# Mutations in an Antibody Fv Against a Bacterial Methyltransferase

## The starting design and how it sits

The target is methylated-DNA--protein-cysteine methyltransferase from Bacteria, a DNA repair protein that removes alkyl groups from damaged guanine; the sequence shown may be one domain of it. The binder is an antibody Fv with a heavy chain (HC) and a light chain (LC). Everything below, structures and outcomes alike, is computed, and no assay stands behind it. Residues are numbered sequentially along each chain, not by an antibody scheme.

Target sequence: MKKRFSYQTKIGNIYITEDKSSIVGINFKKPLTPAEEVETLLMREAFTQIEEYLAGRRKEFRLPLKPKGTYFQEKVWEELQKIPYGHTVSYKEIAQAIGQPKAMRAVGQANNKNNIAICIPCHRVISADGKLSGYAGGVKVKQFLLDLEREVIKKEGIKNAI

Starting design, both chains: VH: QVQLVQSGAELKKPGSSVKVSCKASGYKFKRMILNWVKQAPGQGLEWIGRIFGALSASHYNQDFKDKATLTVDKSTNTAYMELSSLRSEDTAVYYCARDVGEALADWGQGTLVTVSS VL: DIQMTQSPSTLSASVGDRVTITCKASENELLTPSWYQQKPGKAPKLLIYGDDKLQTGVPSRFSGSGSGTDFTLTISSLQPDDFATYYCGQSIPLTWTFGQGTKVEVK

A model of the two together, with the target as the first chain:
């Protein structure tokens, strides 16, 4: 049985879903899938890391993530995790990275269906014209996360840039 | 200390192509984000495009999308810019520069490409 | 599509002068331009990043400031080593753009 627990953050409620000692969901709306309502040690660690990230103190997550989707979706989500903190890429760039350069629309759909928000950084993918579109938590949350990352890079200076 | 070392000057005929290299040291390849910049004689800086080493994916200035091709060789920590169908207006110094998000922190020494008949 | 308009294009100054170079953005966004110094035959060198932060090894006579669409590079007391061309540059989410440059010449 999957286990789920909700947490309040400054960007709203998040729902963390665990299955077999892996994080399988971080969602801004309560998922409809059945789950036992219980907090686990892994969920507390995930929430701690998310809070550190939202406070600007964490740039990378160290969690066992197991997003479930089609082969295409999982390829997209794997490449999203290579986008450096504080940077953005276009949907076309992700399509290039997965070896399917014509699949920009399908990449956009996969990006929007990311079931592990924040930790898989789908917020770092934007349209070629620089405009924001499609995010599970809405465009305002996406903009907040991008602004957060930019502000952290600005404050830390280039000596600390990866 | 990050260093970017570019290939030497090139003298080319119109209609040919050129491949400029930029070898990075002191920086992990998977975090390599390089930008290429053109400076024609007596002119300012013009952004050509960028490449993410980890993704092997690039984004171009619209004016250069049919002129420049950016690639990386992960095994040698080297980025390349190929300019095609060279014309006299392609005569310039070309720079690679390391992108750290808010700045181009480290610059290659530049590569002069001269196109003359 | 943001353009950075730099002024003046050329500036004549003497050692000791206060020099101000302006860079104006075509759109009002959260901009944090960087400033570069270039001497003839040399690559550009980063001076200022994040609008107002000095790169390591840059003398304190250089400063950056600005808000909204208007940004400045100031040299409080020009030194002989400061005769060069200066560029502002701005990272936009997928691209970079530069001002046209300001040449600081001996008066």
């Amino acid at each position: 049985m999957k286990k789920r627990f909700s947490y309040q953050t400054k960007i709203g409620n998040i729902y963390i879903t665990e299955d077999k000692s892996s994080i399988v969901g971080i969602n801004f709306k309560k998922p409809l899938t059945p789950a036992e309502e219980v907090e686990t040690l892994l969920m507390r660690e995930a929430f701690t890391q998310i809070e550190e990230y939202l406070a600007g103190r964490r740039k990378e997550f160290r969690l066992p993530l197991k997003p479930k989707g089609t082969y295409f979706q999982e390829k997209v989500w794997e490449e999203l995790q290579k986008i450096p903190y504080g940077h953005t890429v276009s949907y076309k760039e992700i399509a290039q990275a997965i070896g399917q350069p014509k699949a920009m629309r399908a990449v956009g759909q996969a990006n929007n269906k990311n079931n592990i928000a924040i930790c898989i950084p789908c917020h770092r993918v934007i349209s070629a014209d620089g405009k924001l579109s499609g995010y599970a938590g809405g465009v305002k949350v996406k903009q907040f996360l991008l602004d957060l990352e930019r502000e952290v890079i600005k404050k830390e200076g280039i000596k600390n840039a990866i | 200390q990050v260093q970017l070392v570019q290939s030497g000057a090139e003298l080319k005929k119109p209609g040919s192509s050129v491949k400029v290299s930029c070898k990075a040291s002191g920086y992990k390849f998977k975090r390599m984000i390089l930008n290429w910049v053109k400076q024609a004689p007596g002119q300012g800086l013009e952004w050509i495009g960028r490449i993410f080493g980890a993704l092997s994916a690039s984004h171009y200035n619209q004016d250069f999308k049919d002129k420049a091709t950016l690639t990386v060789d992960k095994s040698t920590n080297t980025a390349y810019m190929e300019l095609s169908s060279l014309r006299s207006e392609d005569t310039a110094v070309y720079y690679c520069a390391r992108d750290v998000g808010e700045a181009l922190a480290d610059w290659g020494q530049g590569t002069l490409v001269t196109v003359s008949s | 599509d943001i353009q950075m308009t730099q002024s003046p294009s050329t500036l004549s100054a003497s050692v000791g002068d206060r020099v101000t170079i302006t860079c104006k953005a075509s759109e009002n966004e959260l901009l944090t331009p960087s400033w570069y110094q270039q001497k003839p035959g040399k690559a550009p060198k980063l001076l200022i990043y994040g609008d107002d932060k000095l790169q390591t090894g840059v003398p304190s006579r250089f400063s950056g400031s600005g808000s909204g669409t208007d940004f400045t590079l100031t040299i409080s007391s020009l030194q002989p080593d400061d005769f060069a061309t200066y560029y502002c540059g701005q990272s936009i989410p997928l691209t970079w753009t530069f001002g046209q440059g300001t040449k600081v010449e001996v008066k």

In the starting model, the binder covers a surface built from target helices and the loops beside them. The second heavy-chain loop, CDR-H2, does much of the work. The side chain of HC Arg50 hydrogen-bonds to the backbone of target Thr88 and forms a salt bridge with target Glu93. HC Phe52 lies against target Pro84, His87 and Val89, HC Leu55 sits among target Glu79, Lys82 and Ala97, and the backbone of HC Ser58 hydrogen-bonds to target Gln96. In CDR-H3, HC Glu102 pairs with target Arg150. On the light chain, LC Tyr49 rests on target Gly157 and Ile158, while LC Pro93 and LC Leu94 cover a nonpolar patch around target Ile126.

Each step below changes the best design so far and is compared with it.

## Step 1. LC P93T

The first mutation, P93T in CDR-L3 of the light chain, is expected to hurt badly, so the starting design remains the best design so far. LC Pro93 lies against target Ile126, and its backbone hydrogen-bonds to target Thr88. With LC Thr93 the model no longer settles on a reliable placement, so there are no new contacts to compare. One inference is that threonine, small and more polar than proline, is a poorer partner for the nonpolar side chain of Ile126.

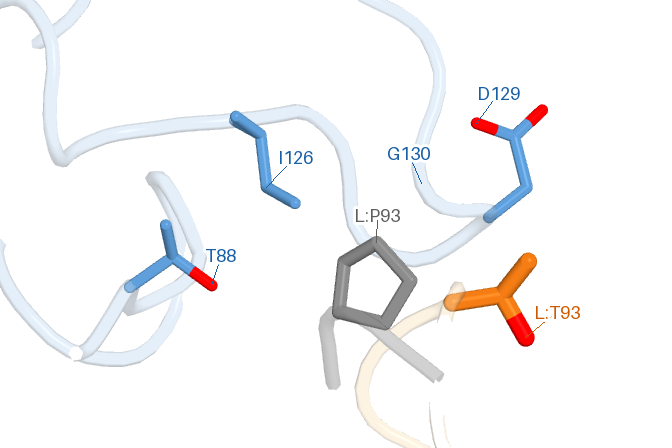
Close-up of LC P93T with target residues Thr88, Ile126, Asp129 and Gly130 (old side chain gray, new one orange, target residues blue). Here and below, any dashes link polar atoms that lie close in one sampled model; the text counts only contacts that most of the models share.

## Step 2. HC R50K + A54E + A57N

Three CDR-H2 mutations are made together here: R50K, A54E and A57N, all on the heavy chain. The combination is strongly disfavored by the calculation, and none of the three is kept. Before the change, the HC Arg50 side chain holds both the backbone of target Thr88 and the acid of target Glu93, HC Ala54 only grazes target Lys82, and HC Ala57 nestles against Glu93. Afterwards the modelled placement is unreliable at all three positions. Lysine keeps arginine's positive charge but has fewer groups for hydrogen bonding, which may matter at position 50. The step cannot show which mutation does the damage.

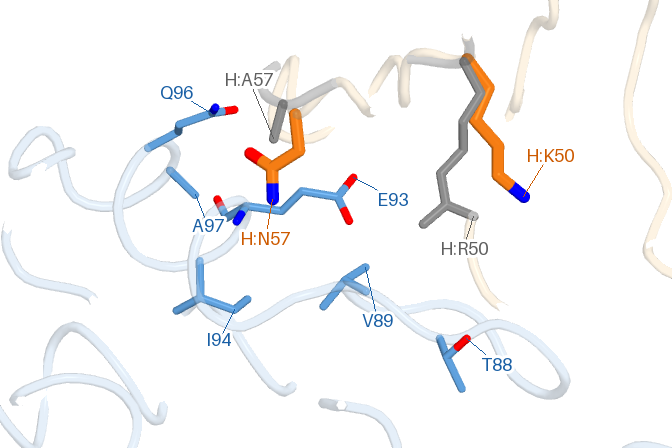
Close-up of HC R50K and A57N, with the variant laid onto the earlier design's pose, near target residues Thr88, Val89, Glu93, Ile94, Gln96 and Ala97.

## Step 3. HC F52L

F52L, also in CDR-H2 of the heavy chain, comes out ahead in the prediction and is carried forward. HC Phe52 touches target Pro84, His87 and Val89, whereas HC Leu52 keeps only Val89. Elsewhere, HC Glu102 now also lies against target Lys154. The direct contacts at position 52 shrink, so they do not explain the gain. Leucine stays nonpolar, as suits Val89, and its smaller size may simply be easier to accommodate.

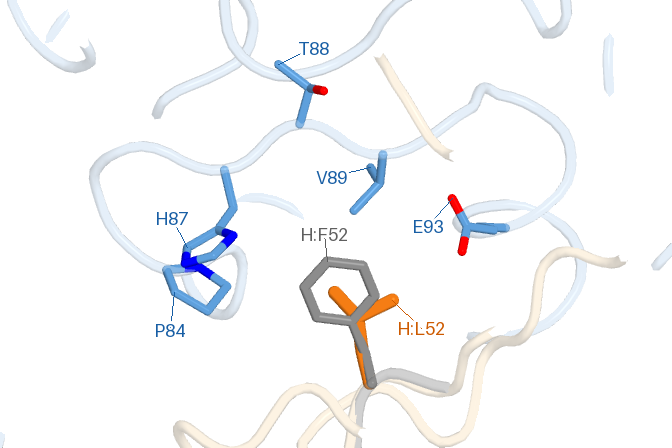
Close-up of HC F52L with target residues Pro84, His87, Thr88, Val89 and Glu93.

## Step 4. HC K28R

The heavy-chain mutation K28R, in CDR-H1, leaves the prediction essentially level, and HC Lys28 stays. This residue sits at the rim, where lysine just brushes target Ile162; arginine makes no steady contact at all. HC Ile33 picks up target Pro84 in the variant model, with no clear benefit. Both side chains are long and positively charged, and neither finds an acidic partner here, which fits the flat result.

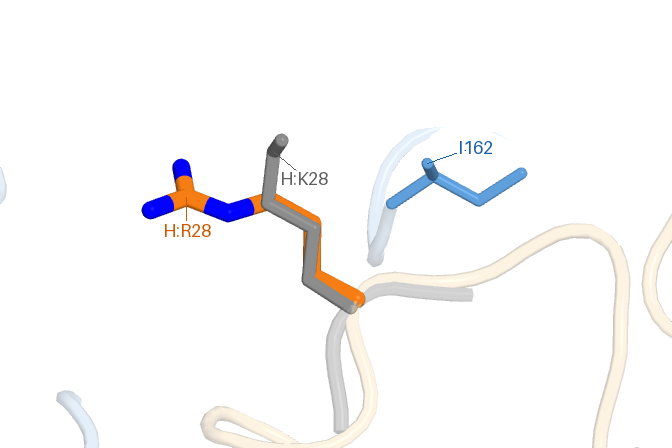
Close-up of HC K28R with target residue Ile162.

## Step 5. HC S58Q

S58Q, at the end of CDR-H2 on the heavy chain, comes out behind in the prediction, so HC Ser58 is retained. The backbone of residue 58 hydrogen-bonds to target Gln96 both before and after, and LC Gln55 even gains contact with target Ile158. The listed contacts therefore do not account for the loss. Glutamine is larger than serine, and a cost for fitting the extra bulk is a possible, unproven reason.

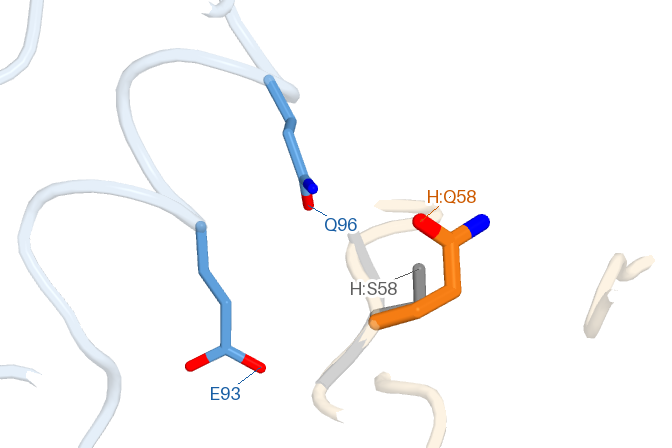
Close-up of HC S58Q with target residues Glu93 and Gln96.

## Step 6. LC L30F

On the light chain, L30F in CDR-L1 makes no real difference to the predicted interaction, and the best design so far keeps LC Leu30. Leucine has no steady partner on the target, while phenylalanine lightly touches target Glu151 and Lys154. Elsewhere, HC His59 moves against target Glu93, but HC Glu102 loses its salt bridge with target Arg150. The added ring meets charged residues rather than a greasy pocket, which may be why it earns so little.

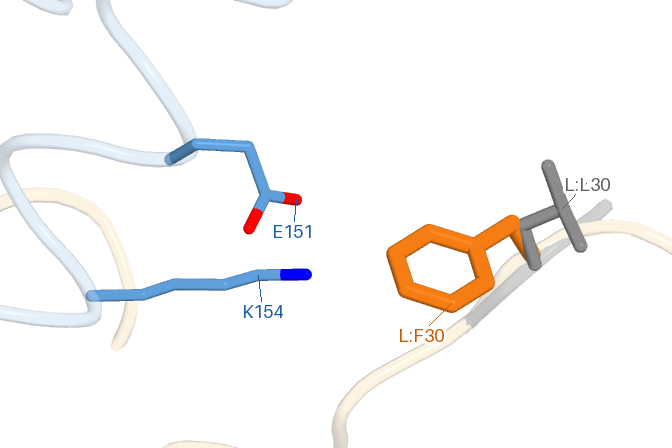
Close-up of LC L30F with target residues Glu151 and Lys154.

## Step 7. LC Y49H

Y49H replaces a light-chain framework residue next to CDR-L2. It is neither favored nor disfavored by the calculation, and LC Tyr49 remains. Tyrosine and histidine both rest on target Gly157 and Ile158, and both are aromatic, which plausibly explains the near tie. Around them, HC Ile33 gains target Pro84, and LC Leu46 and LC Gln55 gain Ile158, while HC Glu102 gives up its contact with target Lys154.

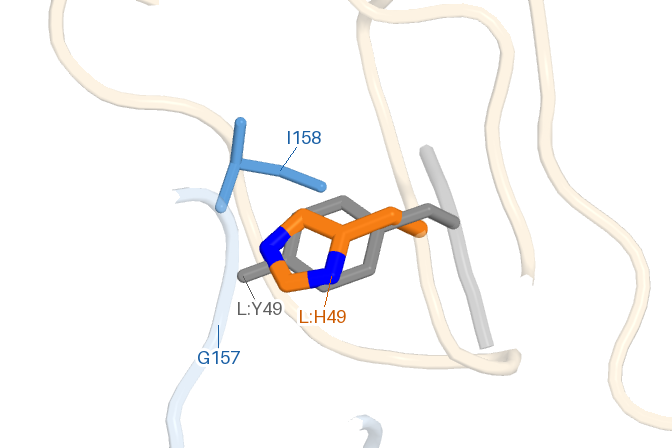
Close-up of LC Y49H with target residues Gly157 and Ile158.

## Step 8. HC A57M

The CDR-H2 mutation A57M, on the heavy chain, is expected to hurt severely and is dropped. HC Ala57 lies directly against target Glu93. With methionine the model loses any dependable placement, so its new contacts cannot be read. Methionine is much longer than alanine, and the likely inference is that this close-packed spot has little space for it.

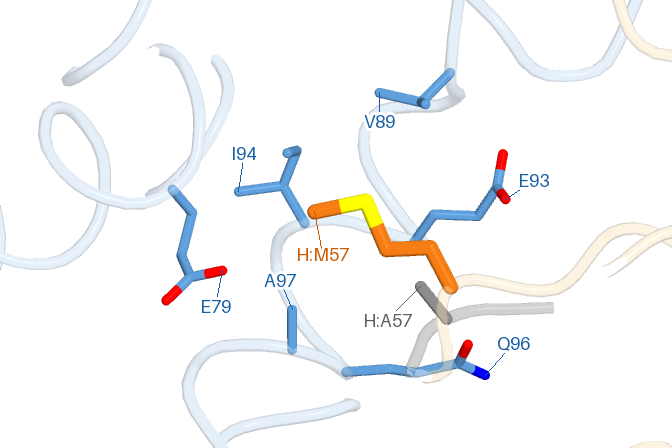
Close-up of HC A57M with target residues Glu79, Val89, Glu93, Ile94, Gln96 and Ala97.

## Step 9. HC E102L

With E102L, in CDR-H3 of the heavy chain, the modelled interaction gets stronger, and HC Leu102 joins HC Leu52 in the best design so far. HC Glu102 forms a salt bridge with target Arg150 and lies along Arg150 and Lys154. Leucine gives up that charge pairing, keeps contact with Lys154 and adds target Ile153. HC Ile33 also reaches target Pro84. A nonpolar side chain suits Ile153, and here that seems to be worth more than the salt bridge.

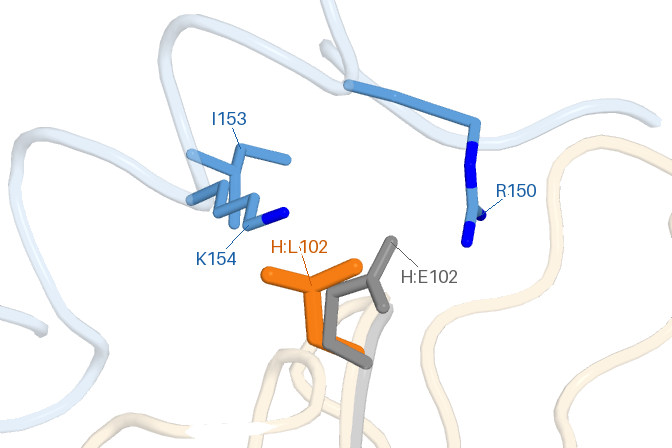
Close-up of HC E102L with target residues Arg150, Ile153 and Lys154.

## Step 10. HC G101N

The neighboring CDR-H3 mutation, G101N on the heavy chain, is favored by the calculation and is carried forward. HC Gly101 offers only its backbone, which hydrogen-bonds to target His87. HC Asn101 trades that for side-chain hydrogen bonds to target Glu156 and to the backbone of target Gly157, and it also lies against Ile153 and Ala161. Nearby, HC Leu52 shifts from target Val89 to Pro84, HC Leu102 from Lys154 to His87, and HC Ala103 meets Ile158. The simplest inference is that a polar amide finds polar partners that glycine, lacking a side chain, cannot reach.

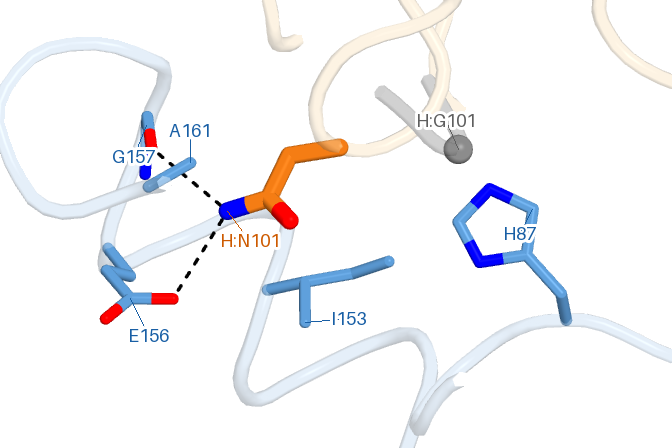
Close-up of HC G101N with target residues His87, Ile153, Glu156, Gly157 and Ala161.

## Step 11. LC T32I + Q55H + P93Y

Three light-chain mutations arrive together: T32I in CDR-L1, Q55H in CDR-L2 and P93Y in CDR-L3. The set comes out ahead in the prediction, and all three are kept. LC Thr32 touches only target Lys154, while LC Ile32 spans Arg150, Ile153 and Lys154. LC Gln55 skims target Ile158, and LC His55 settles against it. LC Tyr93 keeps the contact with target Ile126 but loses the backbone hydrogen bond to Thr88. LC Ile92 also gains Arg150, and HC Ala103 loses Ile158. Broader nonpolar and aromatic contact may underlie the gain, though the credit cannot be divided among the three.

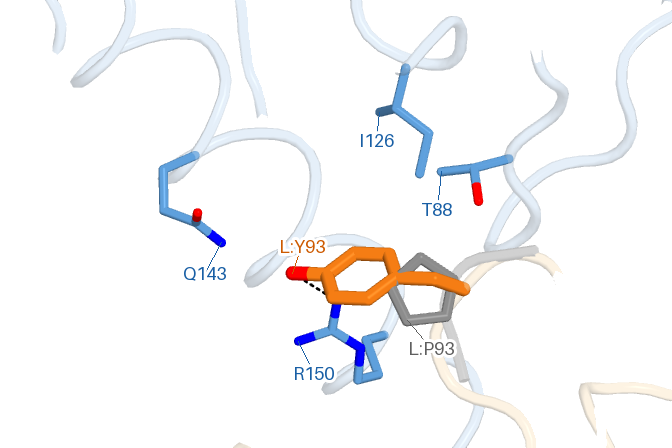
Close-up of LC P93Y with target residues Thr88, Ile126, Gln143 and Arg150.

## Step 12. LC L31I

L31I, in CDR-L1 of the light chain, scarcely moves the prediction, and LC Leu31 stays. The contact here is a hydrogen bond from the backbone of residue 31 to target Lys154, and it is present with either side chain. Leucine and isoleucine are also alike in size and polarity, so a level result is unsurprising.

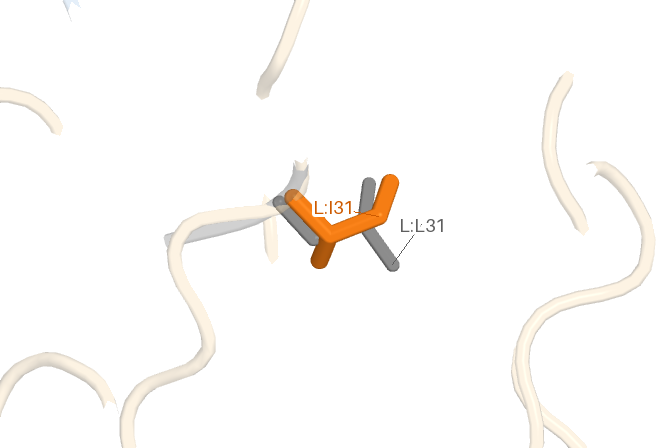
Close-up of LC L31I, with no target residue close enough to be drawn.

## Step 13. HC A105L

A105L, late in CDR-H3 of the heavy chain, is predicted to be about as good as the best design so far, which keeps HC Ala105. Alanine just reaches target Ile158, and leucine rests on it more fully. In exchange, LC His55 loses Ile158 and LC Tyr93 loses Ile126. The nonpolar gain may simply be offset by these losses.

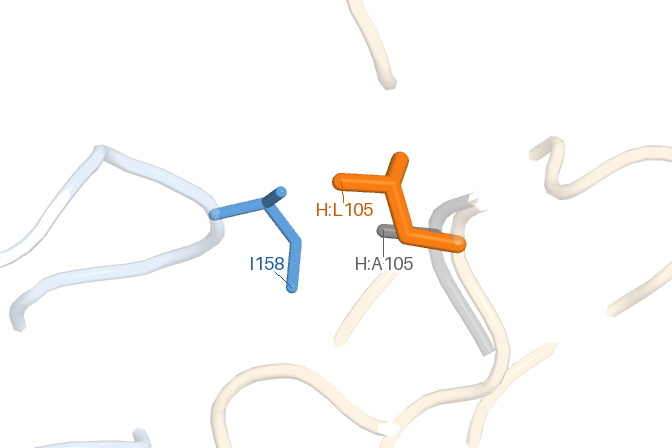
Close-up of HC A105L with target residue Ile158.

## Step 14. LC S91N

The light-chain mutation S91N, in CDR-L3, has no appreciable predicted effect and is not adopted. Neither LC Ser91 nor LC Asn91 makes steady contact with the target. Exchanging one small polar residue for another away from direct contact gives the interface little to respond to.

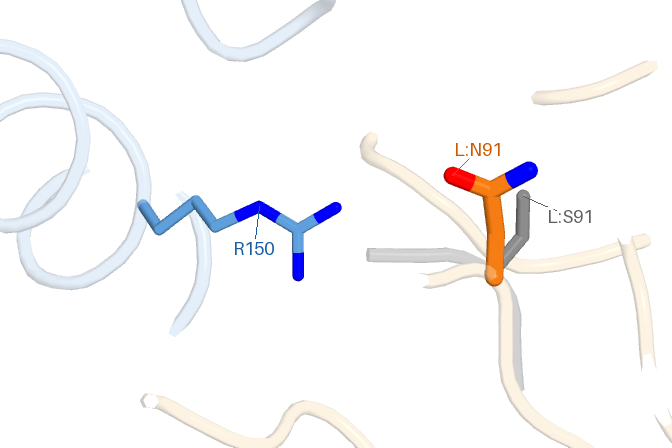
Close-up of LC S91N with target residue Arg150.

## Step 15. HC R31K

R31K, in CDR-H1 of the heavy chain, is also neutral in the calculation, and HC Arg31 remains. In the best design so far, this arginine merely skims target Ile162, its salt bridge with target Glu60 in the starting model no longer being present. Lysine makes no steady contact. The positive charge is preserved and little is at stake, which fits the outcome.

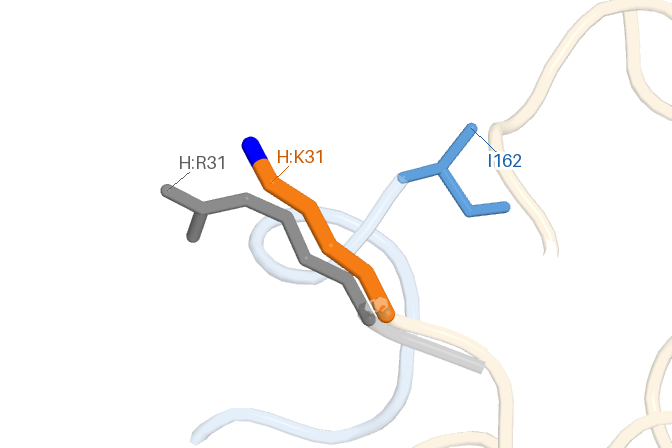
Close-up of HC R31K with target residue Ile162.

## Step 16. HC N101G

N101G returns this CDR-H3 position of the heavy chain to glycine. The modelled interaction gets much weaker, so HC Asn101 stays. The side-chain hydrogen bonds to target Glu156 and the backbone of Gly157 vanish, as does the contact with Ile153. The glycine backbone again hydrogen-bonds to target His87, but HC Asp99 loses its own hydrogen bond to His87. HC Leu102 swaps His87 for Lys154, and LC Ile32 loses Arg150. Losing the polar side chain is the likeliest reason, and it agrees with the gain seen when asparagine was introduced.

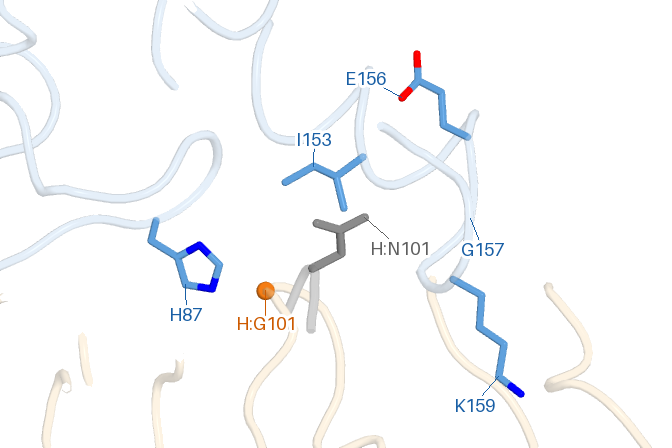
Close-up of HC N101G with target residues His87, Ile153, Glu156, Gly157 and Lys159.

## Step 17. HC R50A

R50A removes the long charged side chain from CDR-H2 of the heavy chain and is expected to hurt greatly; HC Arg50 is kept. Alanine has no steady contact, so both the salt bridge with target Glu93 and the hydrogen bond to the backbone of Thr88 are gone. HC His59 now hydrogen-bonds to Glu93, which does not make up for it. HC Asn101 also loses Glu156, and LC Leu94 loses Ala128. The plain inference is that Glu93 needs a positive partner.

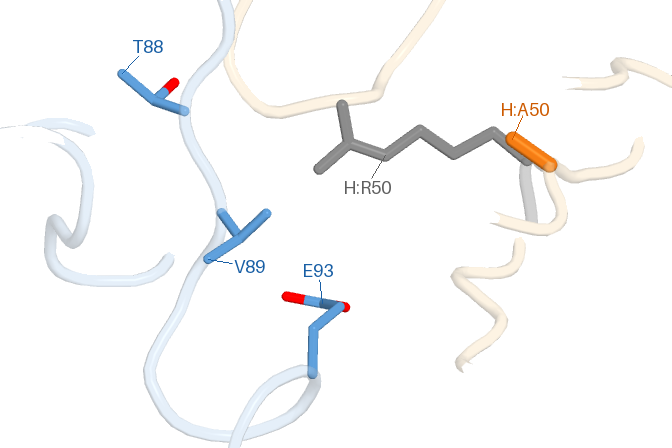
Close-up of HC R50A with target residues Thr88, Val89 and Glu93.

## The final design

The overall best is the design reached at Step 11. It carries HC F52L + G101N + E102L and LC T32I + Q55H + P93Y, and it is predicted to be a large improvement on the starting design.

Final design, both chains: VH: QVQLVQSGAELKKPGSSVKVSCKASGYKFKRMILNWVKQAPGQGLEWIGRILGALSASHYNQDFKDKATLTVDKSTNTAYMELSSLRSEDTAVYYCARDVNLALADWGQGTLVTVSS VL: DIQMTQSPSTLSASVGDRVTITCKASENELLIPSWYQQKPGKAPKLLIYGDDKLHTGVPSRFSGSGSGTDFTLTISSLQPDDFATYYCGQSIYLTWTFGQGTKVEVK

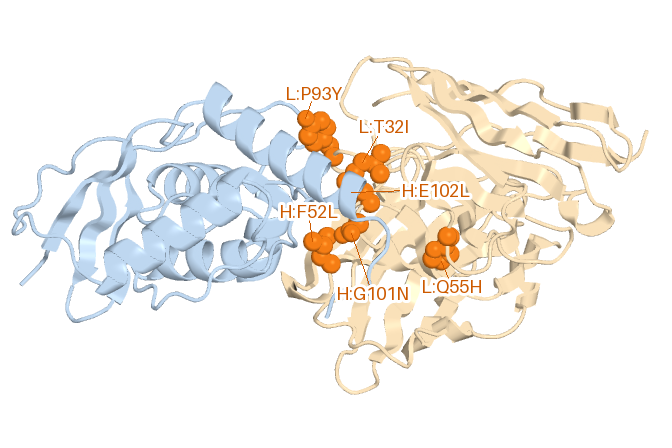
The whole final complex, with the target in pale blue, the binder in pale orange and the side chains that differ from the start as orange spheres.

## What this target wants from a binder

The predictions favor a positive anchor facing target Glu93. HC Arg50 fills that role while also holding the backbone of Thr88. Alanine there is heavily disfavored, and lysine fails too, though only in company with two other mutations.

Around this anchor, the surface favors compact residues. HC Ala57 should stay small, since methionine is strongly disfavored; asparagine was tried only within the failed combination. HC Ser58 is preferred to glutamine, and leucine to phenylalanine at HC 52.

The second hot spot is the helix end and loop around target Ile153, Glu156 and Gly157. It favors a polar side chain at HC 101, where asparagine beats glycine in both directions of the exchange, and a nonpolar one at HC 102, where leucine beats a glutamate that had its own salt bridge.

On the light-chain side, the nonpolar patches at target Ile126, Ile153 and Ile158 appear to welcome isoleucine at LC 32, histidine at LC 55 and tyrosine at LC 93, but these were tested only together. Threonine at LC 93 is best avoided. An aromatic residue suits LC 49, where tyrosine and histidine are predicted to be equivalent.

Modest changes at HC 28, 31 and 105 and at LC 30, 31 and 91 have little predicted effect, so effort is better spent elsewhere. The main things to avoid are losing the arginine anchor, crowding the tight part of CDR-H2, and assuming that more contacts, or a salt bridge, must mean a better design.